The surface this antibody Fv covers is a patch of strands and loops beside a helix, where charged side chains lie among hydrophobic ones. It belongs to a bacterial hydrogenase formation chaperone of the HypC/HybG/HupF family.

Target: MCLALPGRVTAIMGDDPMMRIGKVAFSGVITEVNLCFVPDAKVGDYVLVHAGFAITTLDETAAARTFEYLHQERASTLLPES

Starting binder: VH: EVQLEQSGAELMKPGASVKISCKATGYSSPFYTIEWIKQRPGHSLEWIGEIDPLLDNTYYNEKVKGKVTFTADASSNTAYMQLSSLTSEDSAVYYCARTKRGDSYWGQGTTLTVSS VL: DIELTQSPATLSVTPGDSVSLSCRASQSIDNDLHWYQQKSHESPRLLIKYTSTLMSGIPSRFSGSGSGTDFTLSINSVETEDFGVYFCQQVTTLPFTFGGGTKLDIK

Folding the sequences together gives this model.
């Protein structure tokens, strides 16, 4: 099952809508994400990322709820606590 | 209604450190991103950085790296900015704010005066 | 960093005049520009977001226009409550820099 992850856009690169790449921060990790499905995304926006693509934007409240759900999912199935 | 309440004015000596607080009230949701802005007398606004406690992420303007440290306490909805090794150039009003995506919430400002 | 240049630095007018304030960006920022008003001893107040979207509660005599690198805040028939300093801010690229400000003074 592919998991969609909430992240925050920190930079947007490229003018071409099909080549629009964003740097997206997840808890302590920044990775490049294709933004072609979220043409209205701006730096500072939260996005839901799946398979290297941002699939939608989220407001801060929705991002917080999604992150809490993901954290609970980790706690119930995987406990990576050191 | 969302409000940002900052700690009171500070009078400090050069070389000291100071911590300014910004408490958010009126939110029904968890603590969110807080921005910090500096304004020296007679100067424009300077965006100094932000803290996102949801993703445990900070961004510092290069001009203030090594000068400021952002922290947050989500349980009290309070963000903090610590300034170290104070000089007279740090004398300013400091605002906490939420200005992204058309938000318009600003703290009342905290006046920092650094004098010998 | 994206530099924003505001002009004029000071504008002296009589209530009832119409004015235009300029903000120029060092590179394209699309429409990602905000306008603020700051009165003495107060926090900035957001007037216009994203070039032209007037914030709730801001009088309709305020309007914004422009795109790319050249932006304008217009005030139709200035009122006494409009005096203060106006700042532009770009929000396309971190750090979200501000312009130097335009002071609107009574003549």
């Amino acid at each position: 099952m592919c998991l969609a992850l909430p992240g925050r856009v920190t930079a947007i690169m490229g003018d071409d809508p099909m080549m629009r790449i964003g740097k997206v921060a997840f808890s302590g990790v920044i990775t490049e994400v294709n933004l072609c499905f979220v043409p209205d995304a701006k730096v500072g926006d939260y996005v839901l990322v799946h398979a290297g693509f941002a699939i939608t934007t989220l407001d801060e409240t929705a991002a917080a709820r999604t992150f809490e759900y993901l954290h609970q999912e980790r706690a119930s199935t995987l406990l990576p606590e050191s | 209604e969302v409000q940002l309440e900052q700690s009171g004015a500070e009078l400090m000596k050069p070389g000291a450190s100071v911590k300014i607080s910004c408490k958010a009230t009126g939110y029904s949701s968890p603590f969110y991103t807080i921005e910090w802005i500096k304004q020296r007398p007679g100067h424009s606004l300077e965006w100094i950085g932000e803290i996102d406690p949801l993703l445990d992420n900070t961004y510092y303007n290069e001009k203030v790296k090594g000068k400021v440290t952002f922290t947050a306490d989500a349980s009290s909805n309070t963000a903090y900015m610590q300034l170290s090794s104070l000089t007279s150039e740090d004398s300013a009003v400091y605002y906490c704010a939420r200005t992204k995506r058309g938000d318009s919430y600003w703290g009342q400002g905290t006046t920092l005066t650094v004098s010998s | 960093d994206i530099e924003l240049t505001q002009s004029p630095a000071t504008l002296s007018v009589t209530p009832g005049d119409s004015v235009s304030l300029s903000c120029r960006a060092s590179q394209s920022i699309d429409n990602d520009l905000h306008w603020y008003q700051q009165k003495s001893h107060e926090s900035p107040r957001l007037l216009i977001k994203y070039t032209s979207t007037l914030m709730s509660g801001i009088p309709s005599r305020f309007s914004g226009s422009g795109s790319g690198t050249d932006f304008t805040l217009s005030i139709n028939s200035v009122e006494t409550e409009d005096f203060g300093v106006y700042f532009c801010q770009q929000v396309t690229t971190l750090p979200f820099t501000f312009g130097g400000g335009t002071k609107l003074d009574i003549k």

All structures and binding outcomes here are computed estimates, not measurements. H: and L: mark the binder's heavy and light chains, and unprefixed residues are the target's. Numbering runs sequentially along each chain. The template is the best design so far.

## Design 1: H:52

If the starting binder acquires H:Asp52→Leu, which way does binding move? Downward, the prediction says.

The aspartate, in CDR-H2, forms a salt bridge with Arg8 and a hydrogen bond with Tyr46. Leucine's side chain can make neither, which may be why this variant cannot be placed reliably on the target.

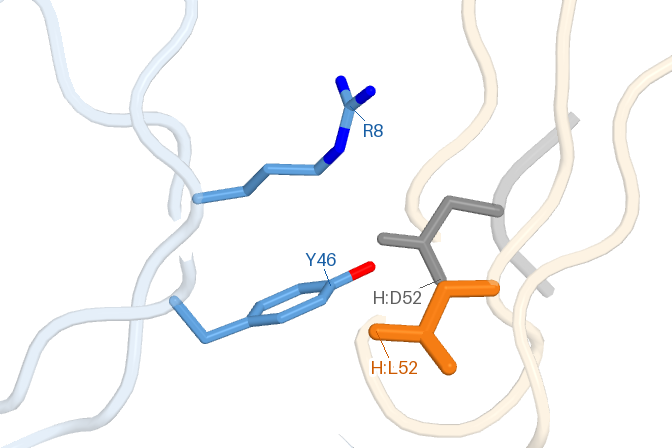
H:Asp52→Leu, with the old side chain gray, the new one orange, and the target's Arg8 and Tyr46 blue. Here and below, any dashes link polar atoms that lie close in one sampled model; only those that persist from model to model count as bonds in the text.

## Design 2: H:32, H:54 and H:55

Does H:Tyr32→Phe + H:Leu54→Ile + H:Leu55→Ser disrupt association? No, predicted association improves, and this becomes the template.

H:Ile54 keeps leucine's contacts with Tyr46, Ala63, Ala64 and Phe67 and adds Glu60, which H:Phe32 now only grazes. H:Ser55 gives up Gly7, Arg8 and Tyr46, stays against Phe67 and forms a backbone hydrogen bond with Ser27. H:Thr33 also gains a hydrogen bond to Arg8. This design alone cannot tell us which mutation helps.

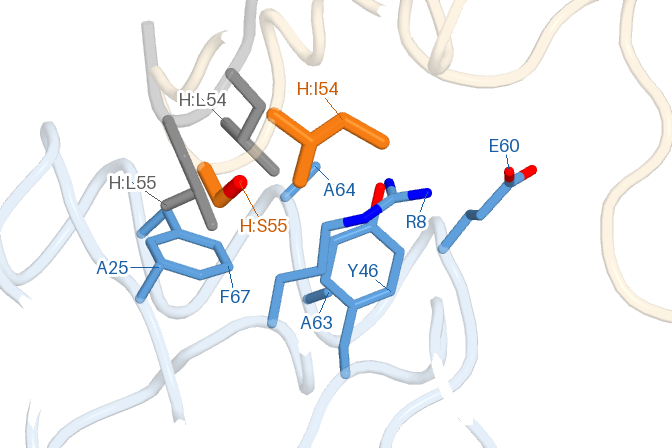
H:Leu54→Ile + H:Leu55→Ser, with Arg8, Tyr46, Glu60 and Phe67.

## Design 3: L:92

How does L:Thr92→Ile affect recognition? In the model it looks essentially the same, so the template stays.

Both side chains merely brush Val43 from CDR-L3, with no evident gain or loss.

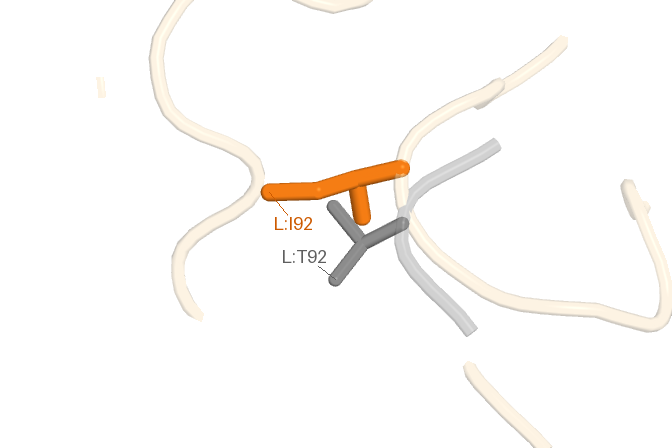
L:Thr92→Ile, with no target residue near enough to draw.

## Design 4: H:54

Would H:Ile54→Val bind better or worse than the template? It is expected to bind worse.

Isoleucine nestles between Tyr46 and the helix. Valine branches the same way but is a carbon shorter, so it probably underfills that space. No dependable binding position emerges for it.

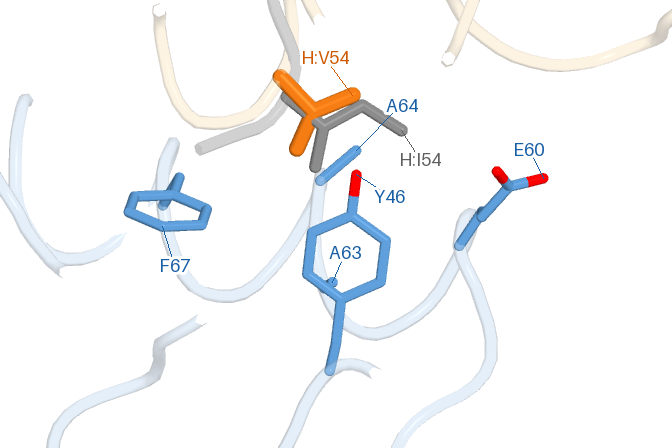
H:Ile54→Val among Tyr46, Glu60, Ala63, Ala64 and Phe67.

## Design 5: H:54

Is the H:Ile54→Trp version a better binder? No, it is predicted to be a far poorer one.

The large indole ring plausibly overfills the space isoleucine occupies, although the modelled complex is too uncertain to show its contacts.

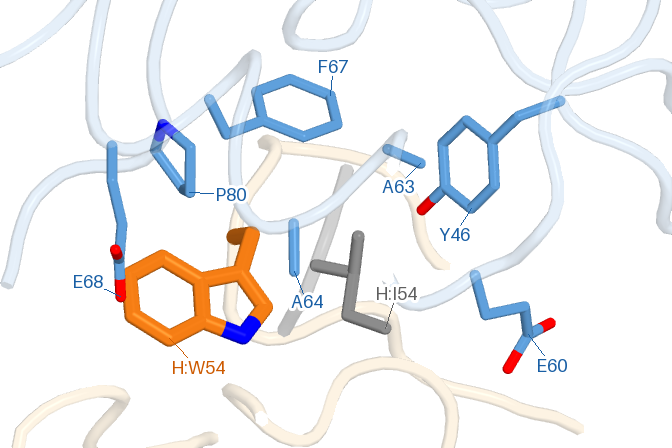
H:Ile54→Trp, with Tyr46, Glu60, Ala64, Phe67 and Glu68.

## Design 6: H:29

Does H:Ser29→Gly give the target a stronger partner? Yes, by prediction, and the template takes it on.

Serine only skims Thr61, and glycine makes no lasting contact, but neighbouring H:Pro30 now rests against Glu60. Glycine's backbone freedom may let CDR-H1 settle along the helix.

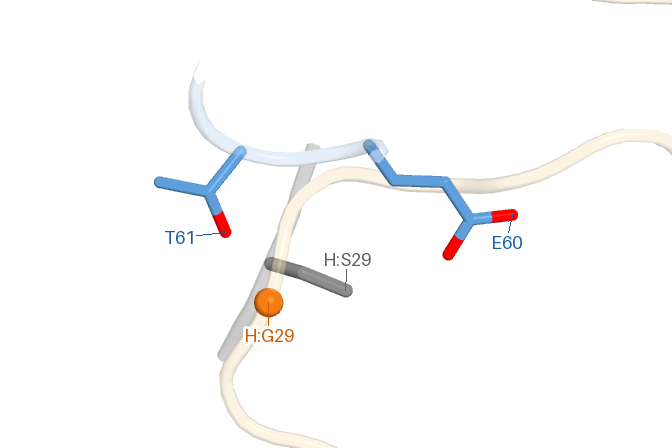
H:Ser29→Gly near Glu60 and Thr61.

## Design 7: H:101

Suppose the template acquires H:Arg101→Lys: where does binding go? Predicted binding stays about flat, and arginine is kept.

Lysine preserves the salt bridge from CDR-H3 to Asp45, while losing the hydrogen bond to Asp40's backbone and the contact with Lys42. The positive charge seems to be what matters most.

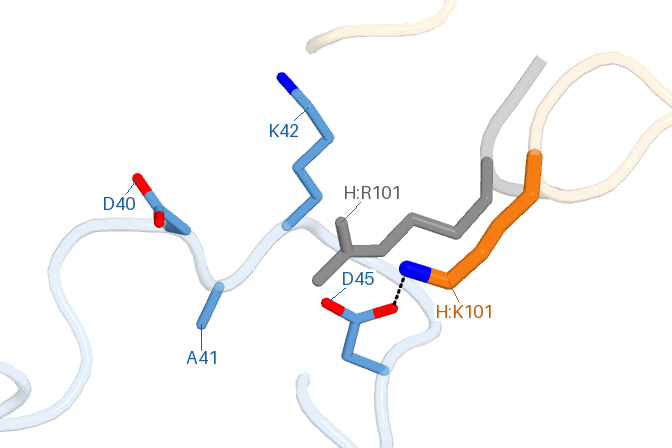
H:Arg101→Lys beside Asp40, Ala41, Lys42 and Asp45.

## Design 8: H:34, H:54 and H:55

Is association disrupted by H:Ile34→Met + H:Ile54→Leu + H:Ser55→Leu? Yes, computed association weakens.

Neither residue at H:34 steadily touches the target. H:Leu55 recovers Gly7, Arg8 and Tyr46, but H:Leu54 and H:Pro30 lose Glu60, and H:Asp52 no longer lies against Arg8. The restored leucines may seat the loops less well, though an internal effect of methionine remains possible.

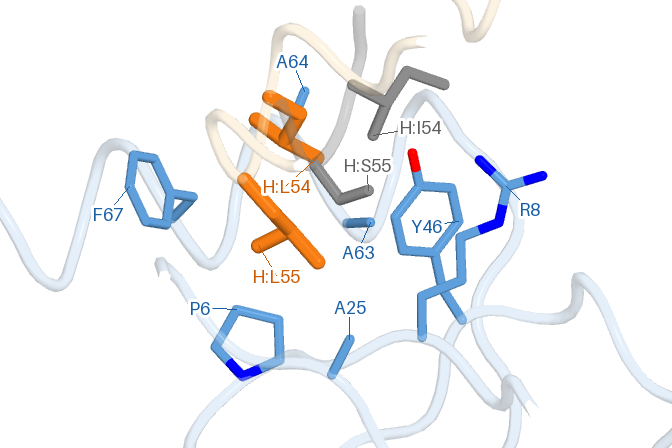
H:Ile54→Leu + H:Ser55→Leu, with Arg8, Tyr46, Ala63, Ala64 and Phe67.

## Design 9: H:30, H:57 and L:50

What does H:Pro30→Gln + H:Asn57→Trp + L:Tyr50→Asp do to recognition? Recognition is predicted to suffer.

Tryptophan spreads over Arg8, Thr10 and Ala25, where asparagine made little contact. However, glutamine loses proline's hold on Glu60 and Thr61, and L:Asp50 loses tyrosine's contact with Lys42 despite its complementary charge. The losses apparently outweigh the added surface.

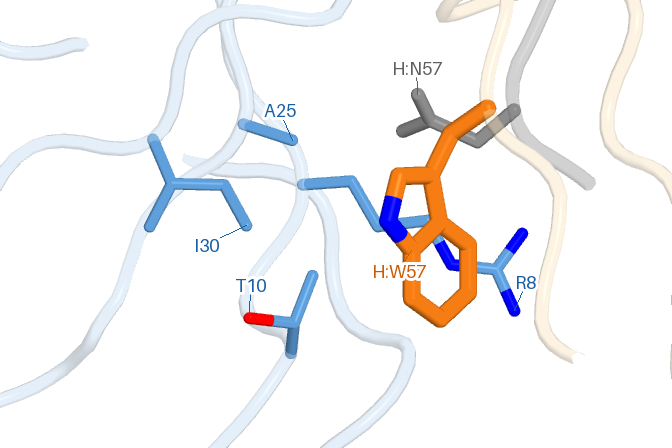
H:Asn57→Trp, with Arg8, Thr10, Ala25 and Ile30.

## Design 10: L:92

On the present template, would L:Thr92→Ile bind better or worse? Better, the model says, and it is carried forward.

Where threonine just brushes Val43, isoleucine now lies against Ile12 and forms a backbone hydrogen bond with it. H:Asn57 also gains a hydrogen bond to Gly28's backbone. Only H:Ser29→Gly separates this from design 3, and the contacts do not explain how that would change the result.

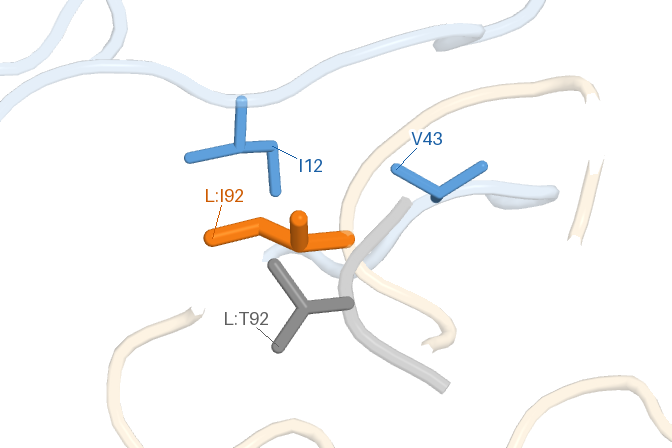
L:Thr92→Ile beside Ile12 and Val43.

## Design 11: L:91

Does L:Val91→Ser make a better binder than the template? Yes, a better one is predicted, and it becomes the new template.

Neither side chain does more than graze Val43, so the effect is probably indirect. The smaller serine may give CDR-H3 room: H:Lys100 now leans on Val43, though it loses its hydrogen bond to Gly44, and H:Arg101 presses against Asp45. A like-charge approach between L:Asp30 and Asp15 also disappears.

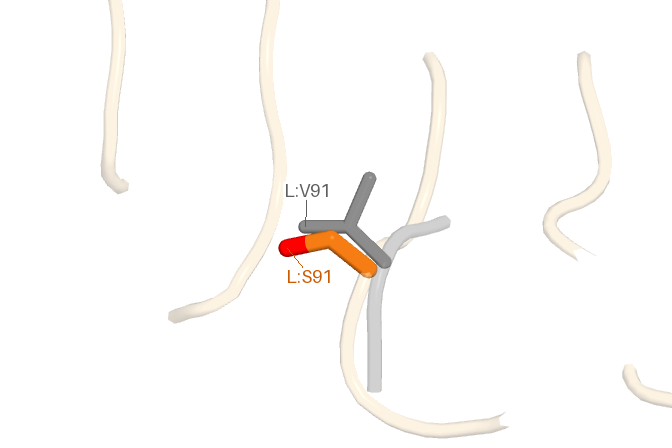
L:Val91→Ser, with no target residue within drawing range.

## Design 12: H:32, L:28 and L:30

Which way would H:Phe32→Leu + L:Ser28→Gly + L:Asp30→Gly move binding? The computed direction is down.

H:32 and L:30 remain marginal to the interface, while L:Gly28 loses serine's hydrogen bond to Asp15. That loss, or a CDR-L1 loosened by two glycines, could be responsible.

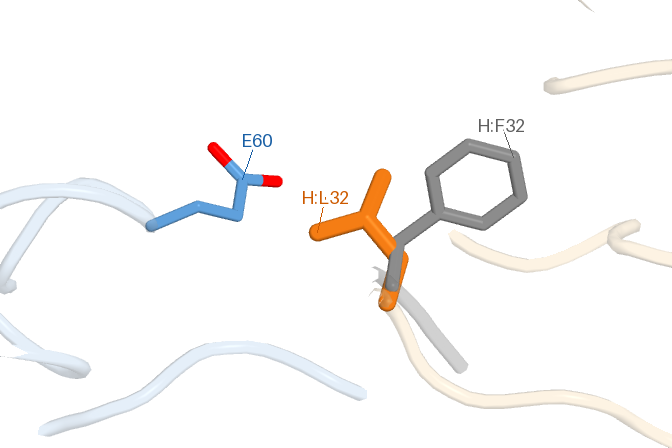
H:Phe32→Leu near Glu60.

## Design 13: H:54

Does H:Ile54→Leu alone disrupt association? Yes, modelled association falls sharply.

Leucine keeps Tyr46, Glu60 and Ala64 but loses Ala63 and Phe67. The two side chains are isomers, so alongside valine and tryptophan this suggests that the site selects for shape as well as size.

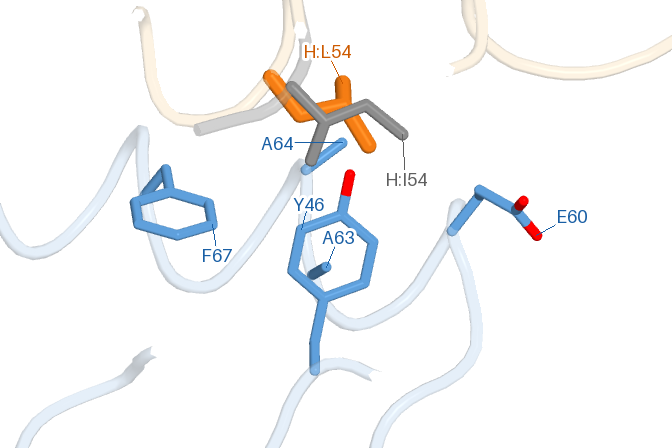
H:Ile54→Leu among Tyr46, Glu60, Ala63, Ala64 and Phe67.

## Design 14: H:50, L:32 and L:91

How does recognition respond to H:Glu50→Thr + L:Asp32→Trp + L:Ser91→Phe? It suffers greatly in the prediction.

The salt bridges from H:Glu50 to Arg8 and from L:Asp32 to Lys42 vanish, as does H:Thr33's hydrogen bond to Arg8. Tryptophan covers Ile12 and Lys42, while phenylalanine hardly reaches Val43. Added bulk seems a poor substitute for paired charges.

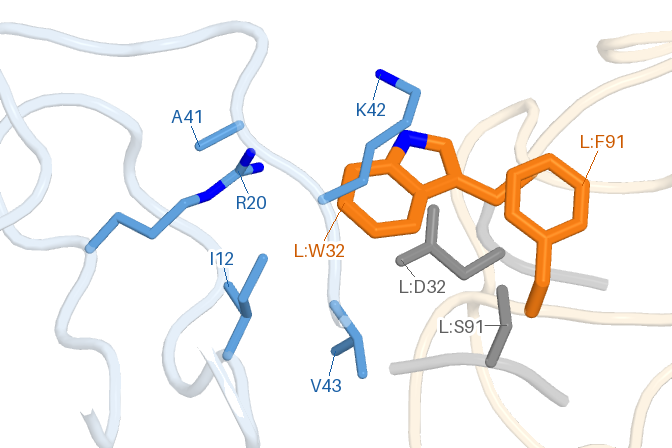
L:Asp32→Trp + L:Ser91→Phe, with Ile12, Arg20, Lys42 and Val43.

## Design 15: H:98, L:92 and L:94

Would H:Arg98→Glu + L:Ile92→Val + L:Leu94→Phe bind better or worse? Far worse, according to the model.

In the template, H:Arg98 pairs with Glu60, L:Ile92 meets Ile12, and L:Leu94 lies against Thr10 and Val43. Glutamate would probably repel Glu60, and the other mutations may spoil CDR-L3's fit. The variant's placement is uncertain, and these effects cannot be separated.

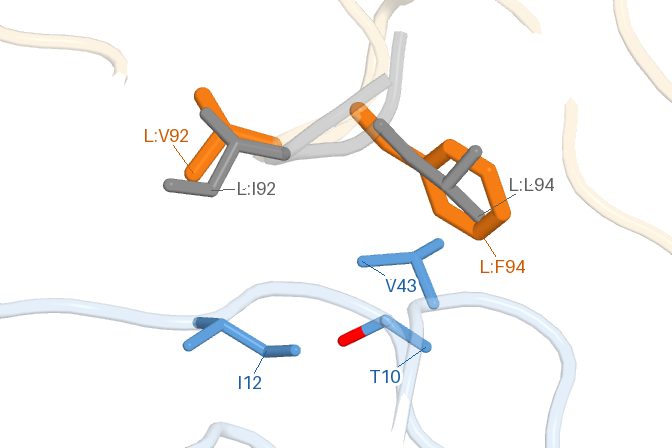
L:Ile92→Val + L:Leu94→Phe laid onto the template's pose, with Thr10, Ile12 and Val43.

## Design 16: H:50

Does the target gain a stronger partner with H:Glu50→Pro? No, a much weaker one is predicted.

As in design 14, Arg8 loses both its salt bridge to H:50 and its contacts with H:Thr33. The shared loss points to glutamate as an anchor, though proline may also distort the backbone.

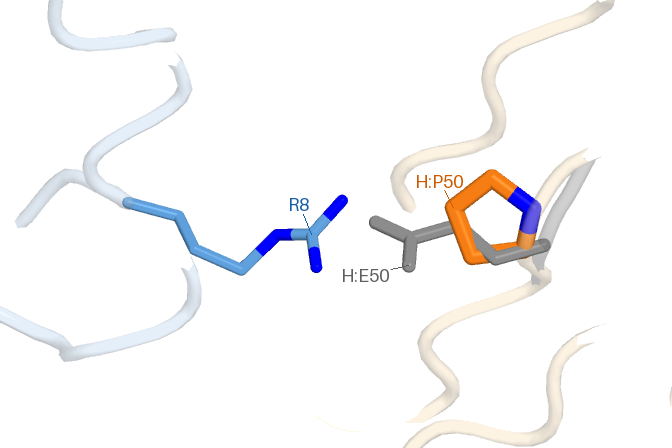
H:Glu50→Pro beside Arg8.

## What the target wants

Design 11 is the overall best, predicted to bind far better than the start. It carries H:Ser29→Gly + H:Tyr32→Phe + H:Leu54→Ile + H:Leu55→Ser + L:Val91→Ser + L:Thr92→Ile.

Its sequence: VH: EVQLEQSGAELMKPGASVKISCKATGYSGPFFTIEWIKQRPGHSLEWIGEIDPISDNTYYNEKVKGKVTFTADASSNTAYMQLSSLTSEDSAVYYCARTKRGDSYWGQGTTLTVSS VL: DIELTQSPATLSVTPGDSVSLSCRASQSIDNDLHWYQQKSHESPRLLIKYTSTLMSGIPSRFSGSGSGTDFTLSINSVETEDFGVYFCQQSITLPFTFGGGTKLDIK

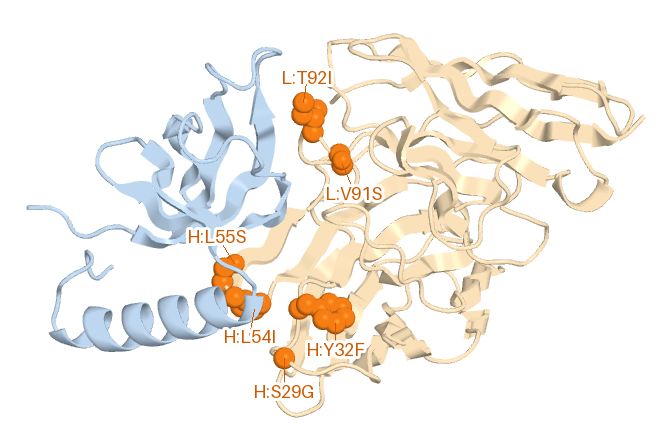
The whole final complex, target pale blue and binder pale orange, with side chains changed from the start as orange spheres.

The predictions favor matched charges: acids at H:50 and H:52 around Arg8, and arginine or lysine at H:101 for Asp45. Combined mutations suggest, less directly, keeping H:Arg98 for Glu60 and L:Asp32 for Lys42.

Between Tyr46 and the helix, they favor isoleucine at H:54 over valine, leucine or tryptophan. Along the strand from Thr10 to Ile12, the best design places the aliphatic L:Ile92 and L:Leu94, both with backbone hydrogen bonds. Glycine at H:29 and serine at L:91 appear to help their neighbours reach the target.

Above all, the predictions argue against removing Arg8's acidic partners, reshaping H:54, or trading established salt bridges for bulky rings.